How do you grip a patch of greasy side chains ringed by mostly positive charges? That is the problem at this site on a protein adenylyltransferase, where leucines and isoleucines from a helix and nearby strands sit among lysines, an arginine and a glutamate. All structures and binding effects here are computed, not measured.

The target: MNVNEIKAKIIPILLKHGVKRASIFGSYARGEQKDTSDVDILVEFGKGKSLLDLVRLKYELEEVLGKKVDLLTYNSIHPLLKDRILKEAVDIL

The starting nanobody: QLQLVESGGGLVQAGGSMRLSCAASRNIYNLAMGWHRQAPGKQRELVAKIYETYPYSADSVKGRFTISRDNTKNTVYLQMNSLKVEDTAVYYCAADDRGLNREYWGQGTQVTVSS

Numbering runs sequentially along each chain, not by an antibody scheme. Initially, the binder's CDR2 covers the helix: Lys49, Tyr51 and Tyr56 gather around target Leu15, Tyr54 lies against target Lys7, Ala8 and Ile11, and Glu52 pairs with target Lys7. In CDR3, Asp96 and Glu103 form salt bridges with target Lys20, while Arg98 reaches target Leu93. Each variant is built on the running best and compared with it, and mutations always refer to the binder.

So here's the deal with Y51R+Y56T: it is predicted to bind far worse than the start. Binder Tyr51 normally rests on target Ile11, Leu15 and Leu93, and Tyr56 on target Leu15 and Lys16. The variant has no reliable pose. Trading the rings for a charge and a short polar group probably uncovers the hydrophobic patch, though neither mutation can be blamed alone.

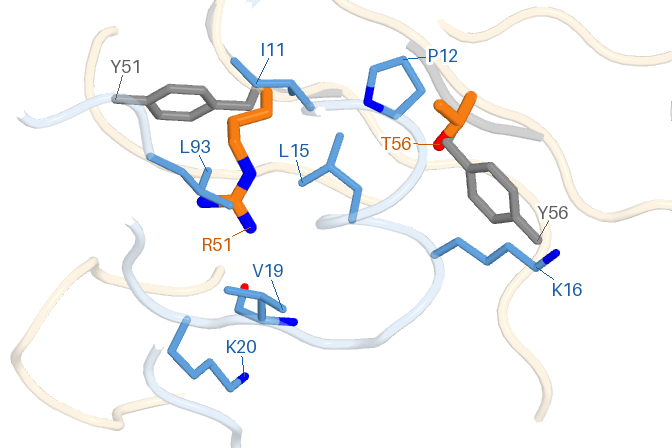
Y51R+Y56T laid onto the earlier pose near target Ile11, Leu15, Lys16 and Leu93, with old side chains gray, new ones orange and target residues blue. Each close-up shows one of several predicted models, with close polar atoms joined by dashes; the text follows the consensus of the predictions, so the two can differ.

Next is I50F, and predicted affinity drops sharply. Binder Ile50, in CDR2, only grazes target Leu15, yet with phenylalanine the complex cannot be placed with confidence. So slight a contact doesn't explain the loss; perhaps the larger ring disturbs the nanobody's own packing.

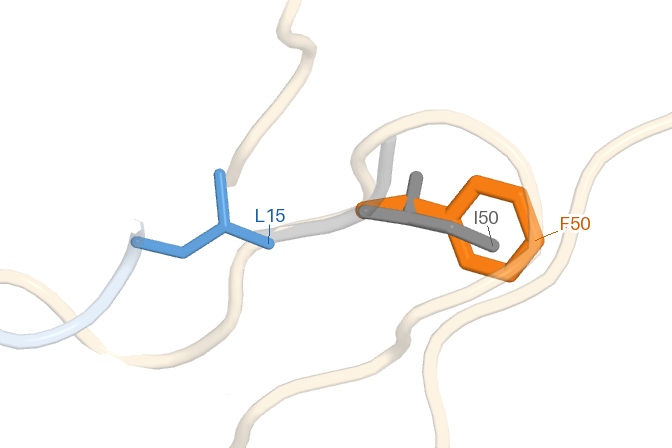
I50F superimposed on the earlier pose beside target Leu15.

T53E+R98K yields a binder expected to roughly match the running best. Position 53 in CDR2 makes no lasting target contact as either residue. Binder Lys98 keeps arginine's packing and backbone hydrogen bond with target Leu93 and also leans on target Arg21, suggesting that either long, basic side chain can serve. Neither mutation is kept.

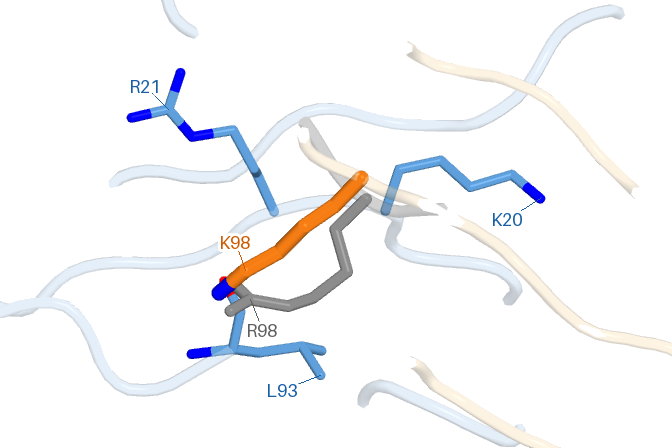
R98K with target Lys20, Arg21 and Leu93.

With K49D+Y51A, the story is much weaker predicted binding. Binder Lys49 had lain against target Leu15, and Tyr51 had spanned target Ile11, Leu15 and Leu93. No convincing pose remains. Both replacements remove nonpolar surface from the same area, a plausible cause, but their shares cannot be separated here.

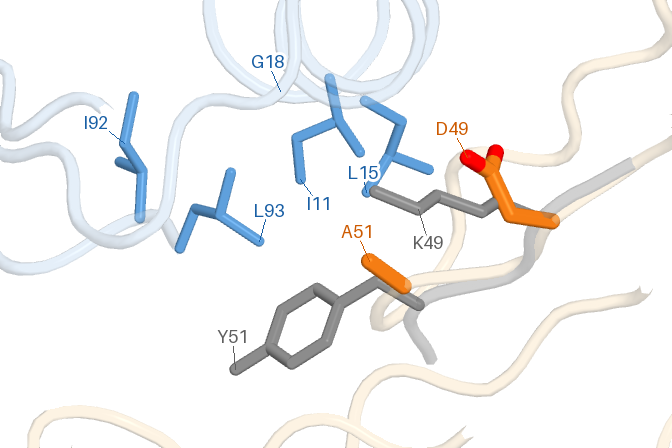
K49D+Y51A placed on the earlier pose near target Ile11, Leu15 and Leu93.

For N101R, computed affinity holds about level. Binder Asn101, in CDR3, just brushes target Lys20 and Lys47. Arginine forms a salt bridge with target Glu44 but also approaches the positive target Arg21, while binder Arg98 gains a bridge to target Asp91. Attraction and repulsion may offset each other, and the starting design remains the running best.

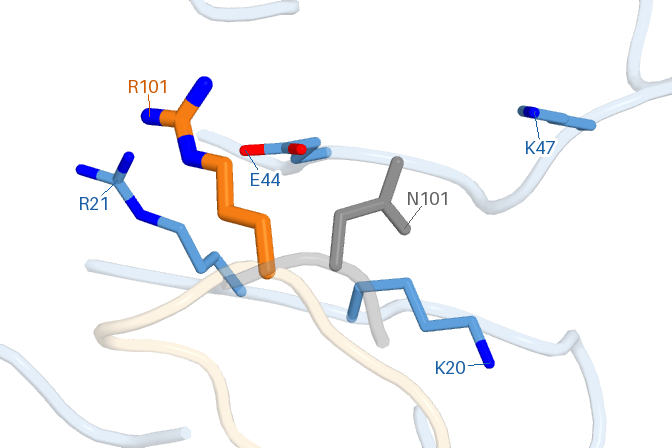
N101R among target Lys20, Arg21, Glu44 and Lys47.

Y29A+L100V yields a tighter binder in the prediction. Neither position 29 in CDR1 nor position 100 in CDR3 steadily touches the target, before or after, and binder Arg98 actually loses its hydrogen bond to target Leu93. The contacts don't explain the gain, which could come from either mutation or both. The pair is carried forward as the new running best.

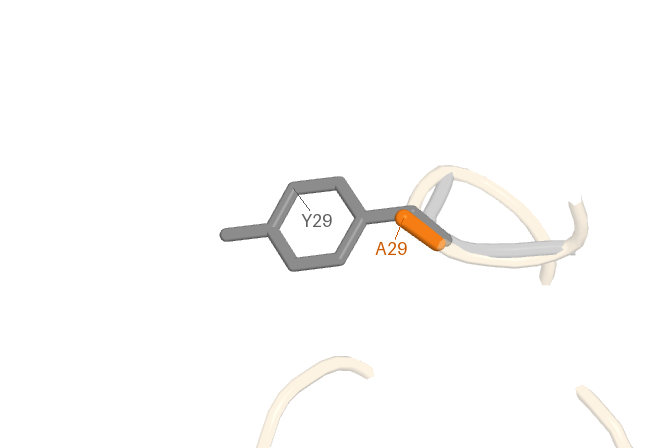
Y29A, with no target residue near enough to draw.

Here's how R98K goes on this new background: it is predicted to bind about the same. Binder Arg98 now only rests against target Leu93, whereas lysine also hydrogen-bonds to that residue's backbone and touches target Arg21. Extra contacts in a model need not add up to an advantage, and arginine stays.

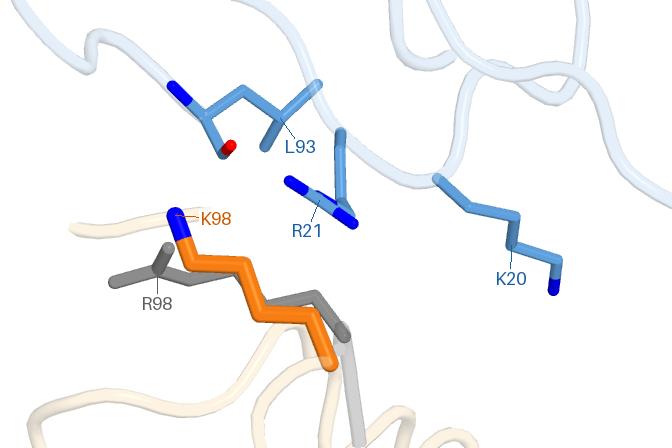
R98K beside target Lys20, Arg21 and Leu93.

On to K49Y, where modelled affinity falls steeply. Binder Lys49 lies against target Leu15, and the tyrosine variant finds no dependable pose. A ring might seem a natural partner for leucine, but lysine offers a slim, flexible hydrocarbon stem, which may fit where a broad, rigid ring cannot.

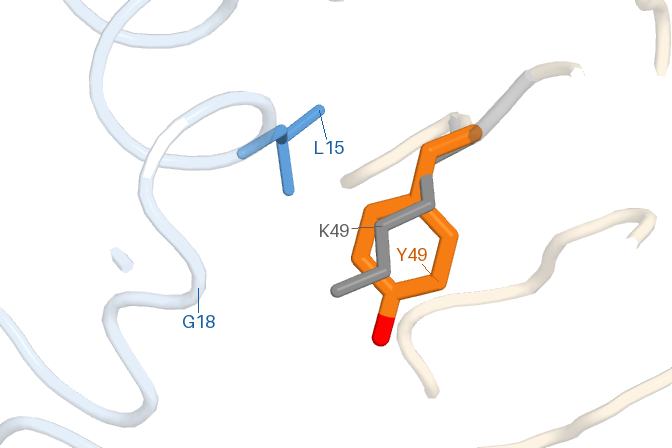
K49Y overlaid on the earlier pose near target Leu15 and Gly18.

Applying L31D gives stronger predicted binding. This CDR1 position has no persistent target contact as leucine or aspartate, although binder Arg98 recovers its hydrogen bond to the backbone of target Leu93. Added negative charge may suit this lysine-rich site, or the loops may settle differently, but both are inferences. L31D joins the running best.

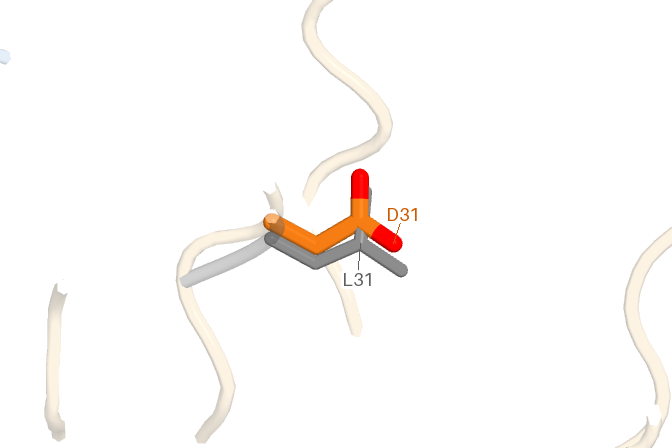
L31D, with no target residue close enough to show.

The verdict on R98G is far worse predicted binding. In the running best, binder Arg98 packs against target Leu93, hydrogen-bonds to its backbone and makes a backbone hydrogen bond with target Arg21, despite their like charges. With glycine, the pose becomes uncertain. Since lysine is tolerated, the likely problem is losing the long side chain, possibly along with a floppier CDR3.

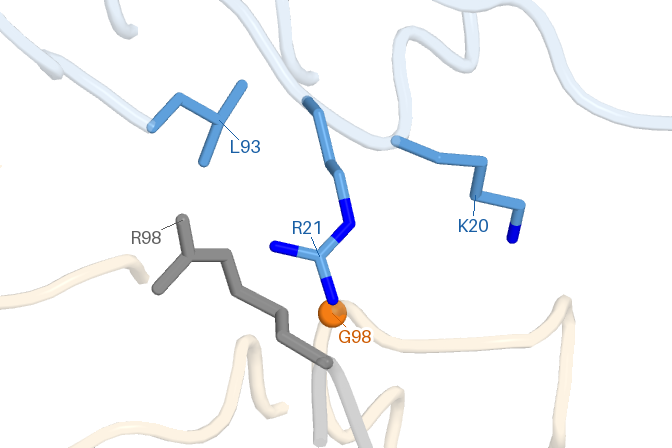
R98G laid onto the earlier pose by target Lys20, Arg21 and Leu93.

Next comes Y56E, and expected affinity is much lower. Binder Tyr56 now covers Pro12, Leu15 and Lys16 on the target helix; the glutamate variant has no trustworthy placement. Although an acid could in principle pair with target Lys16, it probably cannot replace a broad ring lying over proline and leucine.

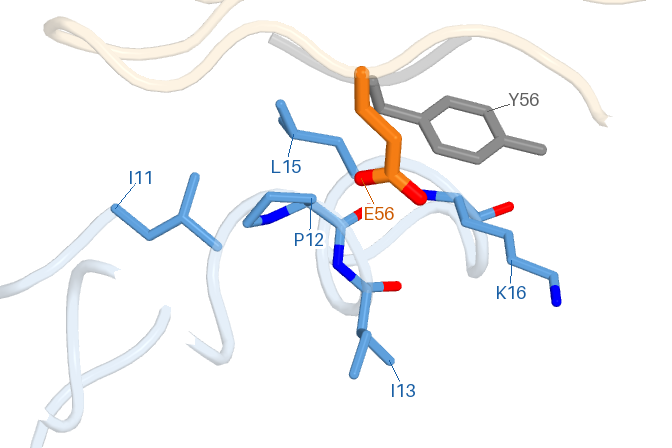
Y56E on the earlier pose, facing target Pro12, Leu15 and Lys16.

K49D alone yields a far looser binder by prediction. Binder Lys49 touches target Leu15 and sits near target Lys20, so reversing its charge looks attractive on paper, but no well-defined complex emerges. Taken with the tyrosine result, this suggests that lysine's reach and flexibility matter more than relieving the repulsion.

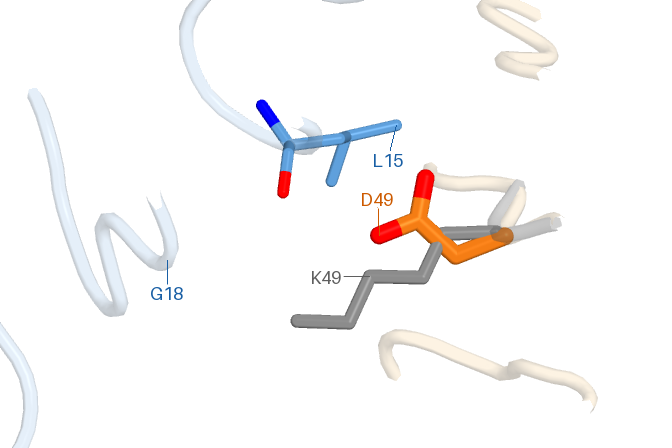
K49D superimposed on the earlier pose near target Leu15 and Gly18.

Here's the deal with E52W+D96E: it is computed to bind much more weakly. Binder Glu52 had formed a salt bridge with target Lys7, and binder Asp96 another with target Lys20. The variant cannot be positioned reliably. Tryptophan removes one charge and glutamate moves the other outward by a carbon, so either could be responsible.

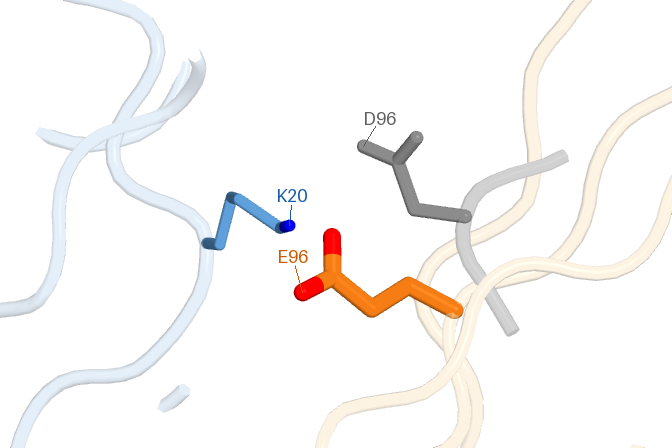
D96E next to target Lys20.

For P55A+R98K, predicted affinity is roughly maintained. Position 55 in CDR2 only skims target Pro12 either way. Binder Lys98 preserves the contacts with target Leu93 while losing both the hydrogen bond and the charge conflict with target Arg21. Elsewhere, binder Glu103 gains packing against target Lys20, but Tyr51 slips off target Ile11 and Tyr56 off target Leu15. These shifts may balance, and the pair is not retained.

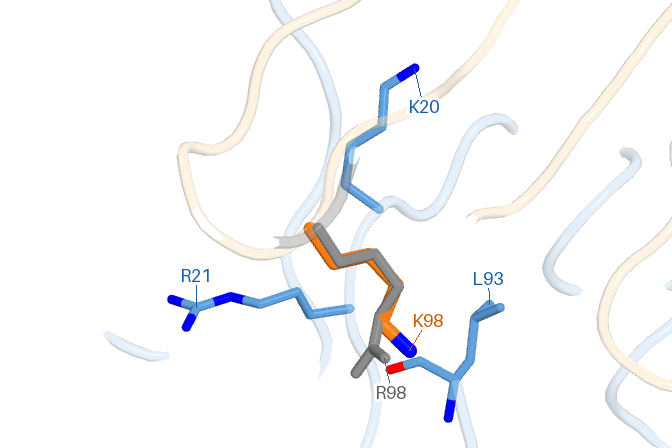
R98K shown against target Lys20, Arg21 and Leu93.

M33V, applied to this binder, tightens the modelled binding. Neither methionine nor valine at this CDR1 position holds a contact with the target, so the interface offers no direct explanation. Valine's compact, branched shape might better support the neighboring binding residues. The mutation is carried forward.

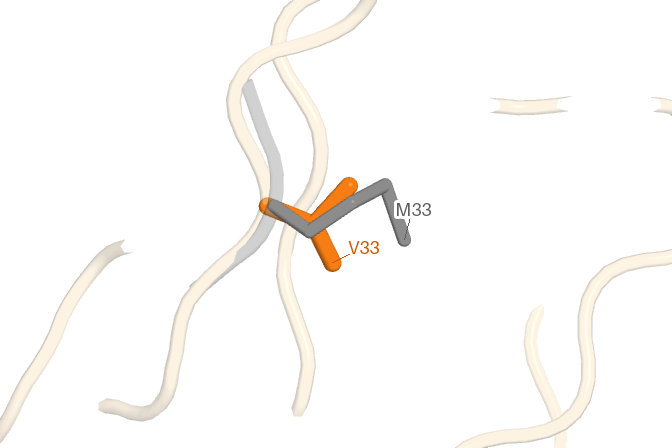
M33V, with no target residue within drawing range.

With D96S, the upshot is far weaker predicted binding. Binder Asp96 both packs against target Lys20 and pairs with its charge, whereas serine makes no stable contact. Binder Lys49 is no longer close to that target lysine, but any relief from repulsion seems too small to pay for the lost salt bridge.

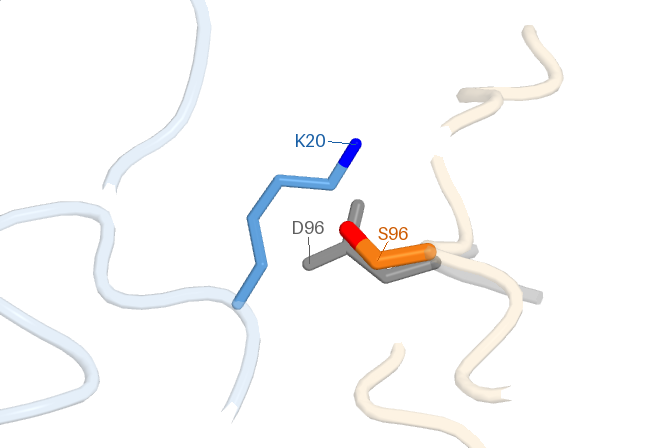
D96S alongside target Lys20.

Now Y51L: computed affinity worsens greatly. Binder Leu51 touches the same target residues as tyrosine, namely Ile11, Leu15 and Leu93, so the list of partners doesn't explain the drop. The flat aromatic ring probably fills this space better than a smaller, branched side chain.

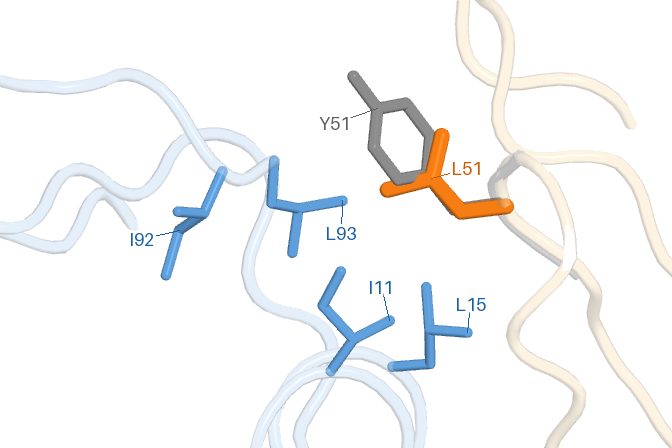
Y51L among target Ile11, Leu15, Ile92 and Leu93.

Y56S yields what is predicted to be a much looser binder. Binder Tyr56 had stretched across target Pro12, Leu15 and Lys16, and with serine no credible pose is found. Serine retains a hydroxyl but little packing surface, so this points to the ring, in line with the glutamate and threonine variants.

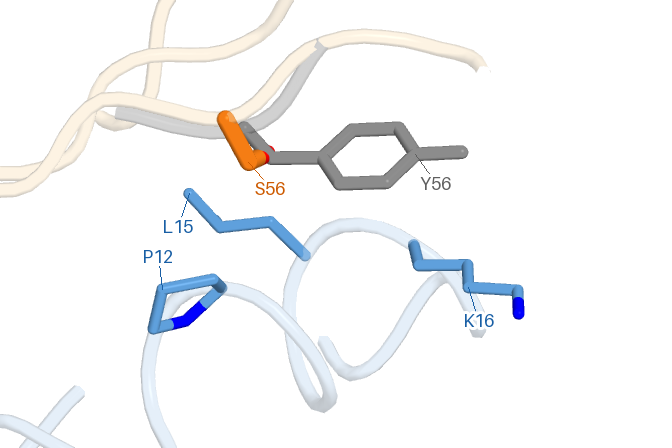
Y56S overlaid on the earlier pose near target Pro12, Leu15 and Lys16.

The overall best design carries Y29A+L31D+M33V+L100V. It is predicted to bind far better than the start, with moderate confidence in its modelled interface.

Its sequence: QLQLVESGGGLVQAGGSMRLSCAASRNIANDAVGWHRQAPGKQRELVAKIYETYPYSADSVKGRFTISRDNTKNTVYLQMNSLKVEDTAVYYCAADDRGVNREYWGQGTQVTVSS

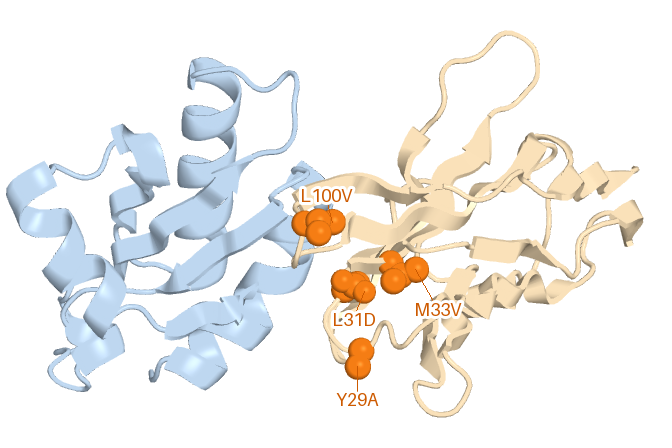
The whole final complex, with the target pale blue, the binder pale orange and side chains that differ from the start as orange spheres.

So what does this target want? Over its hydrophobic patch around Leu15, the predictions favor tyrosines at binder positions 51 and 56 and a long, flexible lysine at 49. They favor binder Asp96 against target Lys20, and arginine or lysine at 98 to reach target Leu93. Binder Glu52, Tyr54 and Glu103 complete the interface, though none is tested alone, along with Asn101, which hydrogen-bonds to target Glu44 in the final model.

The predictions disfavor shrinking or charging binder positions 51 and 56, putting an acid or a ring at 49, enlarging Ile50 to phenylalanine, neutralizing Asp96, or stripping position 98 to glycine. Every predicted gain comes from positions without steady target contact: Asp31, Val33, and Ala29 with Val100 as a pair. The favored approach is to preserve the aromatic patch and its flanking salt bridges, and tune the loop residues around them.